# Editing an antibody Fv against a nuclear transport factor 2 family protein

Target, from Pseudomonadota: MSPNATWTEAAGFPYAGTYTSAEEIIANVFQRLATEWTDYQAKTHTFLADGNYVAAFGIYSGVYKITGKAMTASFAHLYRLEDGKIMTMEQYVDSASVMSALA

Starting Fv, numbered sequentially along each chain: VH: QVQLVQSGAEVKKPGSSVKVSCKASGYTFTDRALHWVRQAPGQGLEWMGVIWASNGKADYNQRFKGRVTITADESTSTAYMELSSLRSEDTAVYYCARLAFSPSEGDYWGQGTLVTVSS VL: DIVMTQTPLSLSVTPGQPASISCRSSRSLVTFYGIEYLHWYLQKPGQSPQLLIYKVSNRYIGVPDRFSGSGSGTDFTLKISRVEAEDVGVYYCSQIYEGTLTFGQGTKLEIK

Predicted structure:
């Protein structure tokens, strides 16, 4: 990932926001997923590429530890690359299915 | 409708193990976590751990340091809590519980299982 | 671990009078998305605990409106506007912020 890359989690996702450093991404997204969910997985089933863009489509799954509720949610990640490095990532996700586990 | 029915009272010697069962009915067993909570005579409530029946994984209160094992059998809709290396301080009523987190959920506790540890 | 501290630990109330129980957590219970999983239970003599209030201020079904919960962050309160004989028992606050469930020490409510 480029040092100036941006990483955007969709509005309505529990960890929504745009993060601009590896430290922010780890603290606000990856560590929360690792600690607040059991069996959290992002399984990609389809990739598309055109020019500098790669789109990955898949299914999130997991159980929110606090409530014990499971969810599955469709997602897409849109990557923009320059010189083989990720410059942006944007998440698109079925936030209603994700948030149903928190309620 | 939802019921959590626990196994009966037990008397155990120090150093032995106890395994308490909690049979769930009235809901899809894998849809919710089950918690185990104990209460020593005259004392407050103490959380022991949780199992997510959907994947069989469990987390534990560190105070029990590997003496507790929580399992689930999906085919019988039954969770189990096993406590090893029993001490007199483990004398308590042990509860299983399915907790509510939204207006559409019910909060359900088993009837409790008295475990007495005495020599 | 998050420590939940209740005050008072014992309360003796004349029927018809109000009661208030405080619960303080050692850390803020506000999640990243604003939900606070702070609950209140009543354990009547000889019974399993029963839920009164979930997520700070929501009354569980069948709970009389004389019970109310309030607070945020680290300080939470359960109020009973008019205590009745059936309210006798031990009241517990609980939290499940980081996936671990902890309870306050309990507050025993008695009728004078």
């Amino acid at each position: 990932m480029s040092p100036n890359a941006t990483w955007t989690e969709a509005a309505g996702f529990p960890y929504a926001g745009t993060y601009t450093s590896a430290e922010e991404i780890i603290a606000n997204v990856f560590q929360r997923l690792a600690t607040e969910w059991t069996d959290y997985q992002a399984k990609t089933h389809t990739f598309l590429a055109d020019g500098n863009y790669v789109a990955a489509f898949g299914i999130y799954s997991g159980v929110y530890k606090i409530t014990g509720k499971a969810m599955t949610a469709s997602f897409a990640h849109l990557y923009r690359l320059e010189d083989g490095k990720i410059m942006t990532m944007e998440q698109y996700v079925d936030s209603a299915s994700v948030m149903s586990a928190l309620a | 409708q939802v019921q959590l029915v626990q196994s009966g009272a037990e008397v155990k010697k120090p150093g032995s193990s106890v395994k308490v069962s909690c049979k769930a009915s009235g809901y899809t067993f894998t849809d919710r976590a089950l918690h185990w909570v104990r209460q020593a005579p005259g004392q407050g409530l103490e959380w022991m751990g949780v199992i997510w029946a959907s994947n069989g994984k469990a987390d534990y209160n560190q105070r029990f340091k590997g003496r507790v094992t929580i399992t689930a059998d999906e085919s019988t809709s039954t969770a189990y809590m096993e406590l090893s290396s029993l001490r007199s301080e483990d004398t308590a009523v042990y509860y299983c519980a399915r907790l509510a987190f939204s207006p559409s959920e019910g909060d359900y506790w088993g009837q409790g299982t008295l475990v007495t540890v005495s020599s | 671990d998050i420590v939940m501290t209740q005050t008072p630990l014992s309360l003796s109330v004349t029927p018809g009078q109000p009661a208030s129980i405080s619960c303080r957590s050692s850390r803020s219970l506000v999640t990243f998305y604003g939900i606070e999983y702070l609950h209140w239970y009543l354990q009547k003599p000889g019974q399993s605990p029963q839920l009164l209030i979930y997520k700070v201020s929501n009354r569980y079904i069948g709970v009389p409106d004389r019970f109310s919960g309030s607070g945020s962050g680290t300080d939470f309160t359960l109020k009973i506007s008019r205590v009745e004989a059936e309210d006798v028992g031990v009241y517990y606050c609980s939290q499940i912020y980081e996936g671990t469930l902890t309870f306050g020490q309990g507050t025993k409510l008695e009728i004078k």

All structures and effects on binding here are a model's predictions, not measurements.

## Heavy R32I

How does isoleucine fare in place of this CDR-H1 arginine?

Result: The variant ranks worse. Heavy R32 lies against target K69 despite their like charges, and its long side chain may provide useful contact. The variant cannot be placed reliably, so the cause is uncertain.

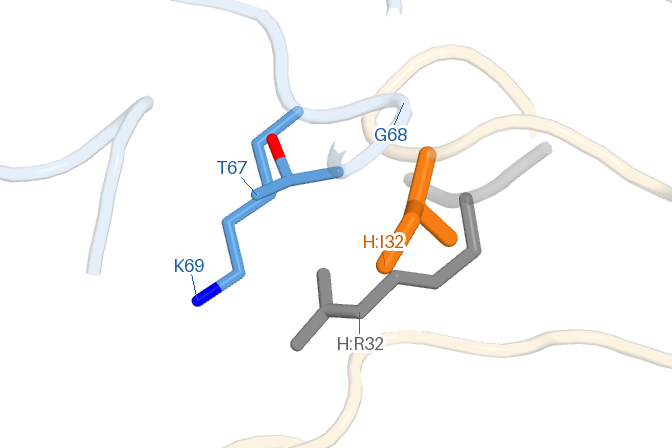
Heavy R32I, with the old side chain gray, the new one orange and target T67, G68 and K69 blue. Each close-up shows one of several predicted models, with close polar atoms joined by dashes; the text counts only contacts that most of the models share.

## Light Y37Q

What follows from putting glutamine at this CDR-L1 position?

Result: Predicted binding is reduced. The tyrosine rests on target Y64 and I66 and hydrogen-bonds to the backbone of target L102. Glutamine probably lacks the ring surface and reach to do both, though its placement is unresolved.

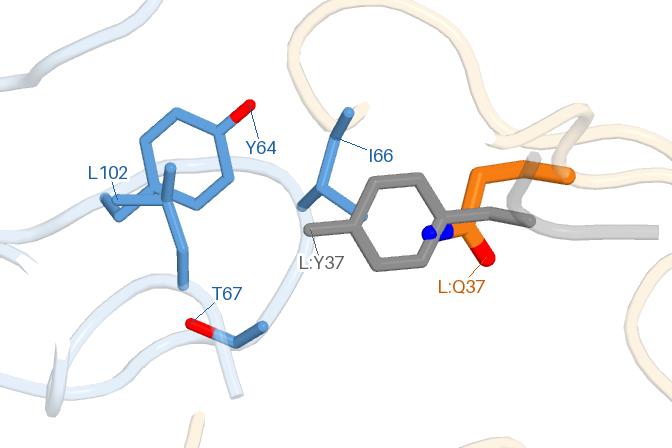
Light Y37Q beside target Y64, I66, T67 and L102.

## Heavy E105D

Does shortening this CDR-H3 acid matter?

Result: The edit is predicted to be beneficial and enters the incumbent, the best design so far. Both acids form a salt bridge with target K69, while heavy W52 loses contact with target V63. The contacts do not explain the gain, though a less flexible aspartate may hold the bridge at lower cost.

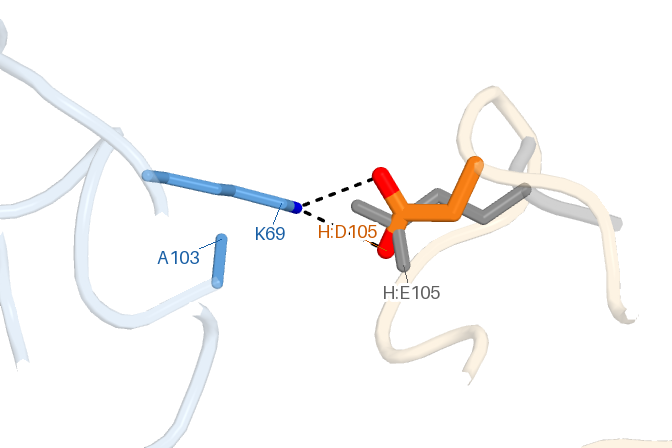
Heavy E105D with target K69 and A103.

## Heavy D31S

What does serine do here in CDR-H1?

Result: It is expected to reduce affinity. The aspartate only grazes target G68 and K69, but its charge may complement that lysine from a distance. No dependable pose is available to check this.

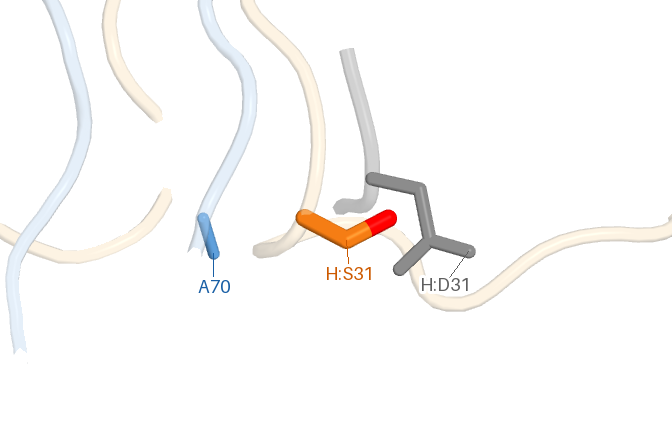
Heavy D31S near target A70.

## Heavy F101N

How does an amide compare with this CDR-H3 ring?

Result: The variant ranks far worse. Phenylalanine covers target I66 and T67, and the small, polar asparagine is probably a poor partner for their nonpolar surfaces. The model finds no convincing arrangement for the complex.

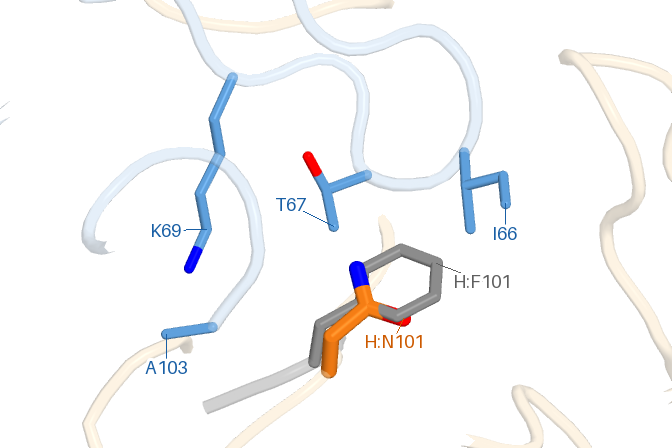
Heavy F101N with target I66, T67, K69 and A103.

## Heavy S102P

What happens with proline at the next position?

Result: Predicted binding is sharply reduced. The serine only skims target K69 and A103, so lost contact explains little, and the new pose is uncertain. Proline restricts the backbone and removes its amide hydrogen, which may distort CDR-H3.

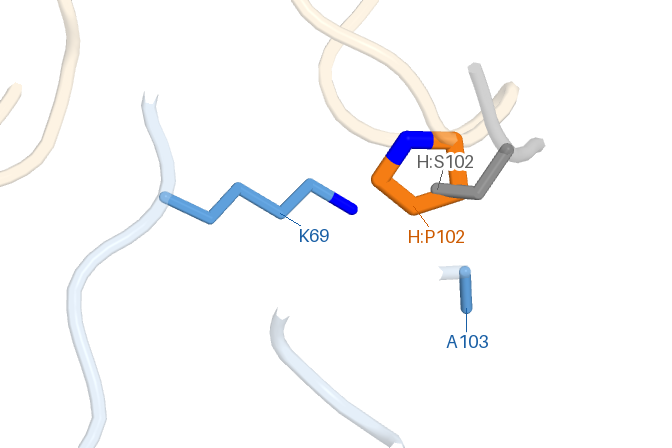
Heavy S102P near target K69 and A103.

## Light F32I

How does a branched aliphatic side chain compare with this CDR-L1 ring?

Result: The edit is expected to enhance affinity and is carried forward. Isoleucine keeps target P14 and Y15, gives up target R32 and gains target Y64 and L102. Light Y33 adds contact with target F13 and a hydrogen bond to the backbone of target G12, while heavy S102 meets target A103. The compact side chain seems to seat the loop better in this hydrophobic patch.

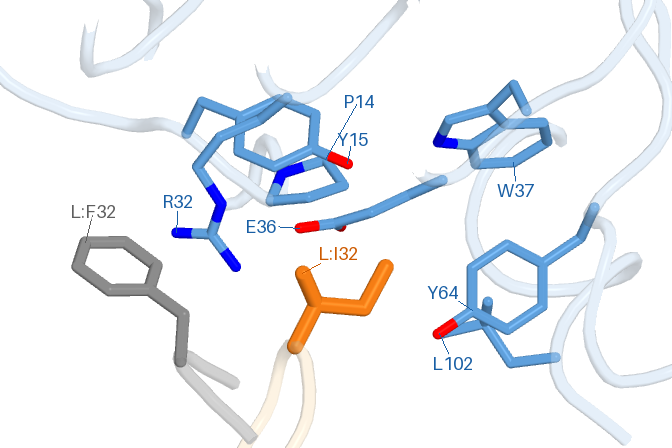
Light F32I among target P14, Y15, R32, Y64 and L102, with the old binder laid onto the new pose.

## Heavy F101L/S102K and light Y97G/G99P

What comes of editing both CDR3 loops together?

Result: The combination is predicted to be strongly deleterious. In the incumbent, heavy F101 contacts target I66 and T67, and heavy S102 contacts target A103. Light Y97 and G99 brush target I66, the glycine also target K65. The new lysine might repel target K69, or the glycine and proline edits might reshape CDR-L3, but no credible pose emerges and no edit can be singled out.

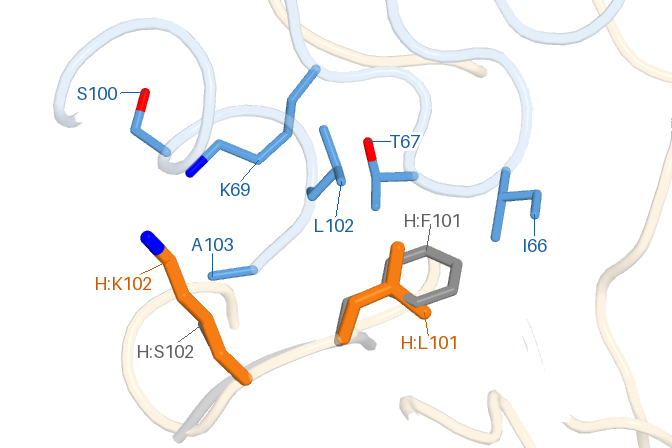
Heavy F101L/S102K with target I66, T67, K69 and A103.

## Light I32L/Y37M/Y97N

How do these light-chain edits fare as a set?

Result: They rank far worse. Leucine changes the branching against target P14, Y15, Y64 and L102, methionine cannot make the tyrosine's hydrogen bond to target L102, and asparagine replaces a ring at the edge of target I66. Any of these could contribute, and the variant's position on the target is unclear.

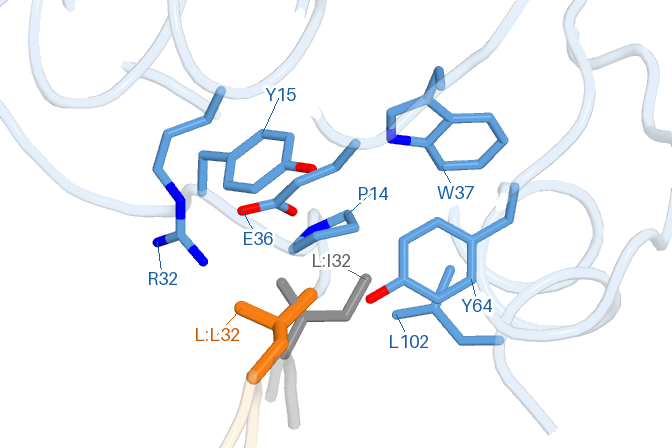
Light I32L among target P14, Y15, Y64 and L102.

## Heavy A53L/A58T and light T100R

What is the effect of these CDR-H2 and CDR-L3 edits?

Result: Predicted binding is improved, and the variant becomes the incumbent. None of these positions touches the target consistently, before or after, so contacts offer no explanation. An indirect effect on loop shape is possible.

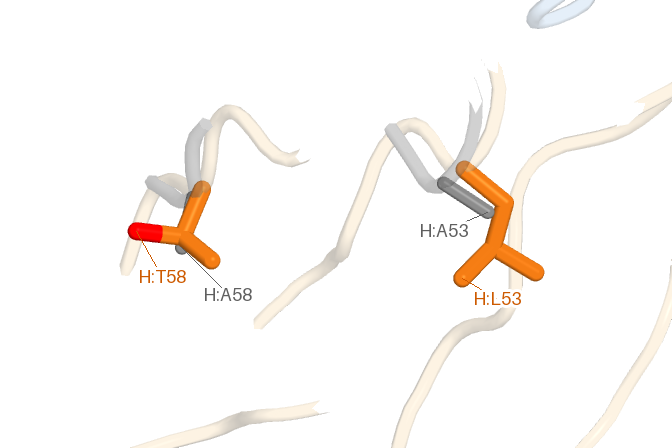
Heavy A53L/A58T, with no target residue close enough to draw.

## Light I96F

What does a larger hydrophobic residue do in CDR-L3?

Result: The edit is predicted to be neutral and is not kept. Either side chain touches target I66. Light Y37 gains target T67 and light E98 no longer sits close to the like-charged target E36, but heavy N55 and K57 lose their hydrogen bond and salt bridge to target D39. These shifts may cancel.

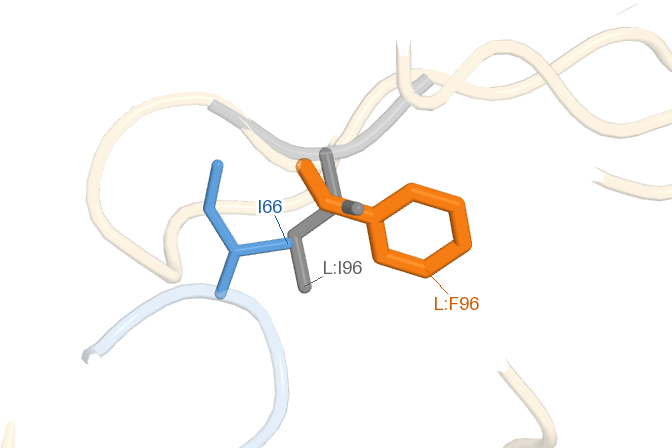
Light I96F against target I66.

## Heavy W52K/F101T and light I32W

What happens when these side chains change in both size and character?

Result: The set is expected to reduce affinity greatly. Heavy W52 lies on target T38 and K65 and hydrogen-bonds to the latter's backbone, whereas lysine would bring a like charge. Threonine offers target I66 and T67 less nonpolar surface, and tryptophan may crowd the patch around target P14. With no trustworthy pose, these remain inseparable possibilities.

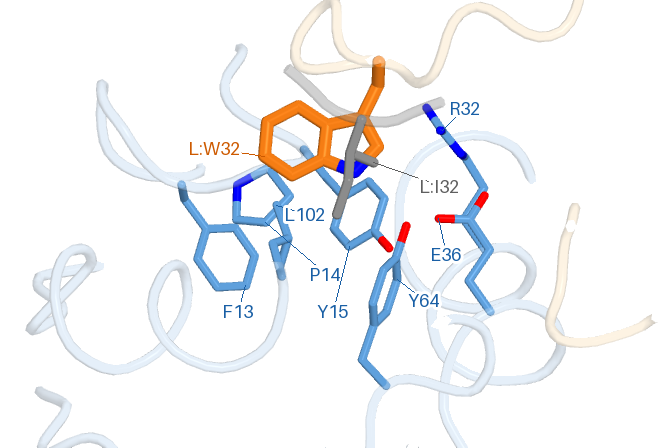
Light I32W near target P14, Y15, Y64 and L102, with the variant laid onto the earlier design's pose.

## Light I32F/I96V/Y97F

How does the original phenylalanine fare alongside CDR-L3 edits?

Result: The variant ranks worse. Light F32 trades target Y15 for M99, light V96 keeps target I66, and light F97 makes no lasting contact. Light Y33 gains a hydrogen bond to the backbone of target F13 but stops nestling against F13 and L102. Heavy W52 regains target V63, while heavy S102 leaves target A103. This fits the earlier preference for isoleucine at light 32, though the other edits may contribute.

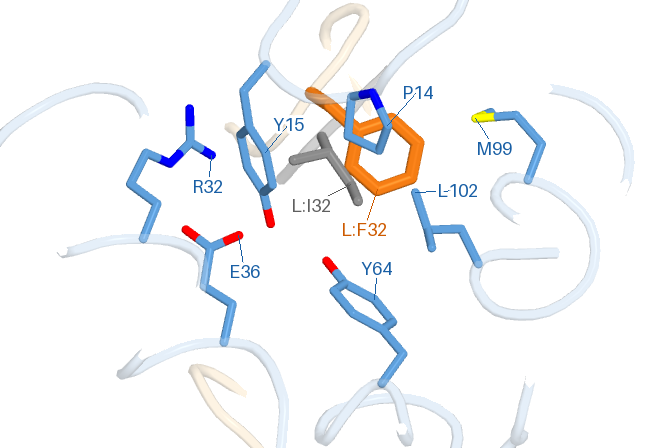
Light I32F among target P14, Y15, Y64, M99 and L102.

## Heavy F101H

How does a polar ring serve at this CDR-H3 position?

Result: Predicted binding is essentially unchanged, so the incumbent stays. Histidine still covers target I66 and T67 and adds a hydrogen bond to the I66 backbone. Heavy N55 and K57 lose their hold on target D39, perhaps offsetting that bond.

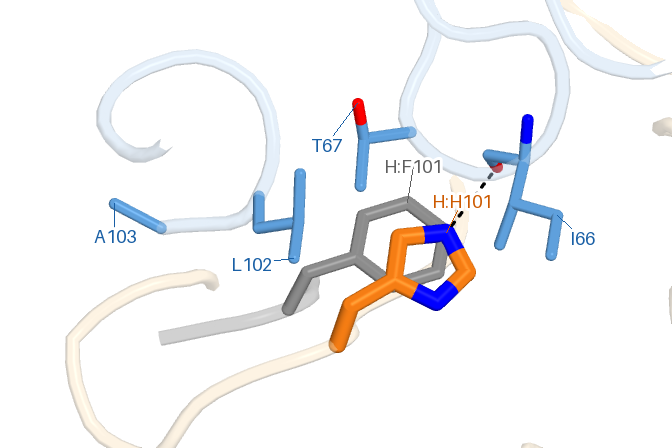
Heavy F101H with target I66, T67, L102 and A103.

## Heavy D31E/S54A/F101V and light Y97L

What do these edits, spread across both chains, do together?

Result: The variant ranks better and takes over as the incumbent. Heavy V101 keeps target I66 and T67, so a ring is not required there. Heavy A54 and W52 now engage target V63, and light T31 reaches target I66. Heavy E31 stays acidic at the fringe of target K69, and light L97 remains marginal to target I66. Added nonpolar contact may outweigh the lost links from heavy N55 and K57 to target D39, but the credit belongs to the whole set.

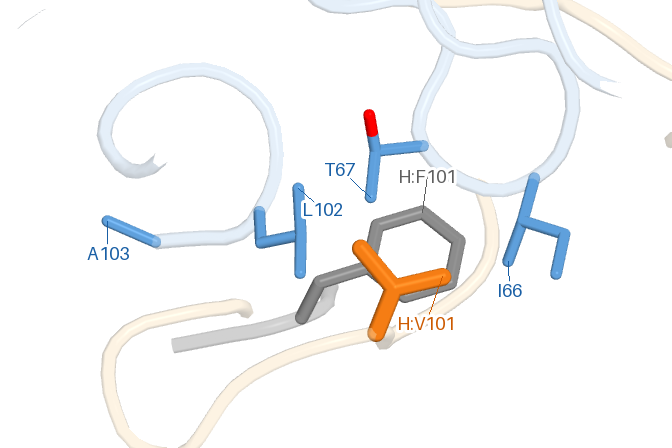
Heavy F101V with target I66, T67, L102 and A103.

## Heavy A33V and light T31K/I32H

What follows from editing both CDR1 loops?

Result: The combination is predicted to be highly deleterious. Light K31 leaves target I66 for E36, and light H32 abandons target P14, Y15, Y64 and L102 for R32. Heavy V33 meets target G68, heavy N55 meets target V63, and light Y33 hydrogen-bonds to target E36. However, heavy R32 and D105 lose target K69, and heavy N55 loses its hydrogen bond to target T38. The binder apparently shifts away from its anchors, though no single edit can be blamed.

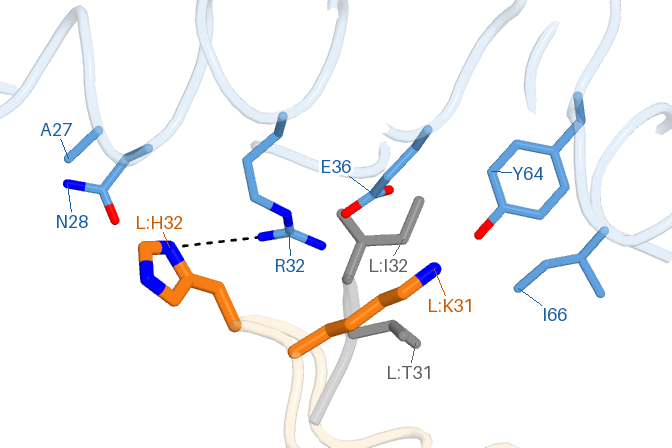
Light T31K/I32H near target R32, E36, Y64 and I66, with the old binder laid onto the new pose.

## The final design

The best design carries heavy D31E/A53L/S54A/A58T/F101V/E105D and light F32I/Y97L/T100R. It ranks far better than the start, and its interface is predicted with confidence.

Final sequence: VH: QVQLVQSGAEVKKPGSSVKVSCKASGYTFTERALHWVRQAPGQGLEWMGVIWLANGKTDYNQRFKGRVTITADESTSTAYMELSSLRSEDTAVYYCARLAVSPSDGDYWGQGTLVTVSS VL: DIVMTQTPLSLSVTPGQPASISCRSSRSLVTIYGIEYLHWYLQKPGQSPQLLIYKVSNRYIGVPDRFSGSGSGTDFTLKISRVEAEDVGVYYCSQILEGRLTFGQGTKLEIK

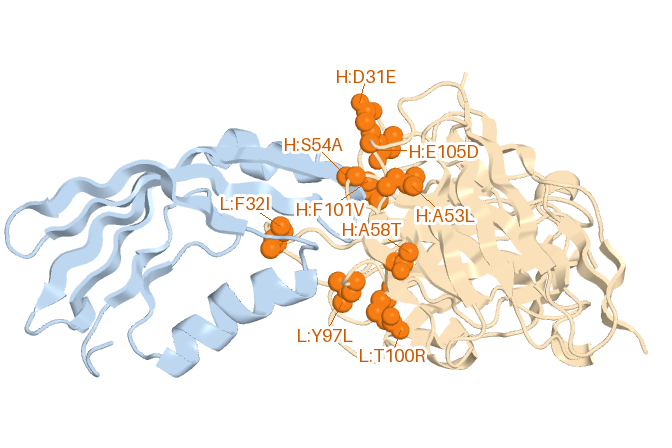
The final complex, with the target pale blue, the binder pale orange and side chains that differ from the start as orange spheres.

## What this target wants

The predictions favor hydrophobic cover of two neighboring areas. The patch around target P14, Y15, Y64 and L102 suits a compact isoleucine at light 32, with light Y33 alongside bonding to the backbone of target G12. Target I66 is surrounded by light T31, Y37 and I96 and heavy 101, which also covers target T67. Tyrosine is preferred to glutamine at light 37, light 96 accepts isoleucine or phenylalanine, and heavy 101 accommodates phenylalanine, histidine or, with accompanying edits, valine.

Around target K69, the predictions favor aspartate at heavy 105, an acid at heavy 31 and arginine at heavy 32. Heavy W52 spans target T38, V63 and K65 in the best design, while the salt bridge to target D39 appears dispensable.

The edits to avoid are heavy R32I, D31S, F101N and S102P and light Y37Q, each predicted to be deleterious alone. Leucine, tryptophan and histidine at light 32, and lysine at heavy 52, also warrant caution, although they appear only in combinations.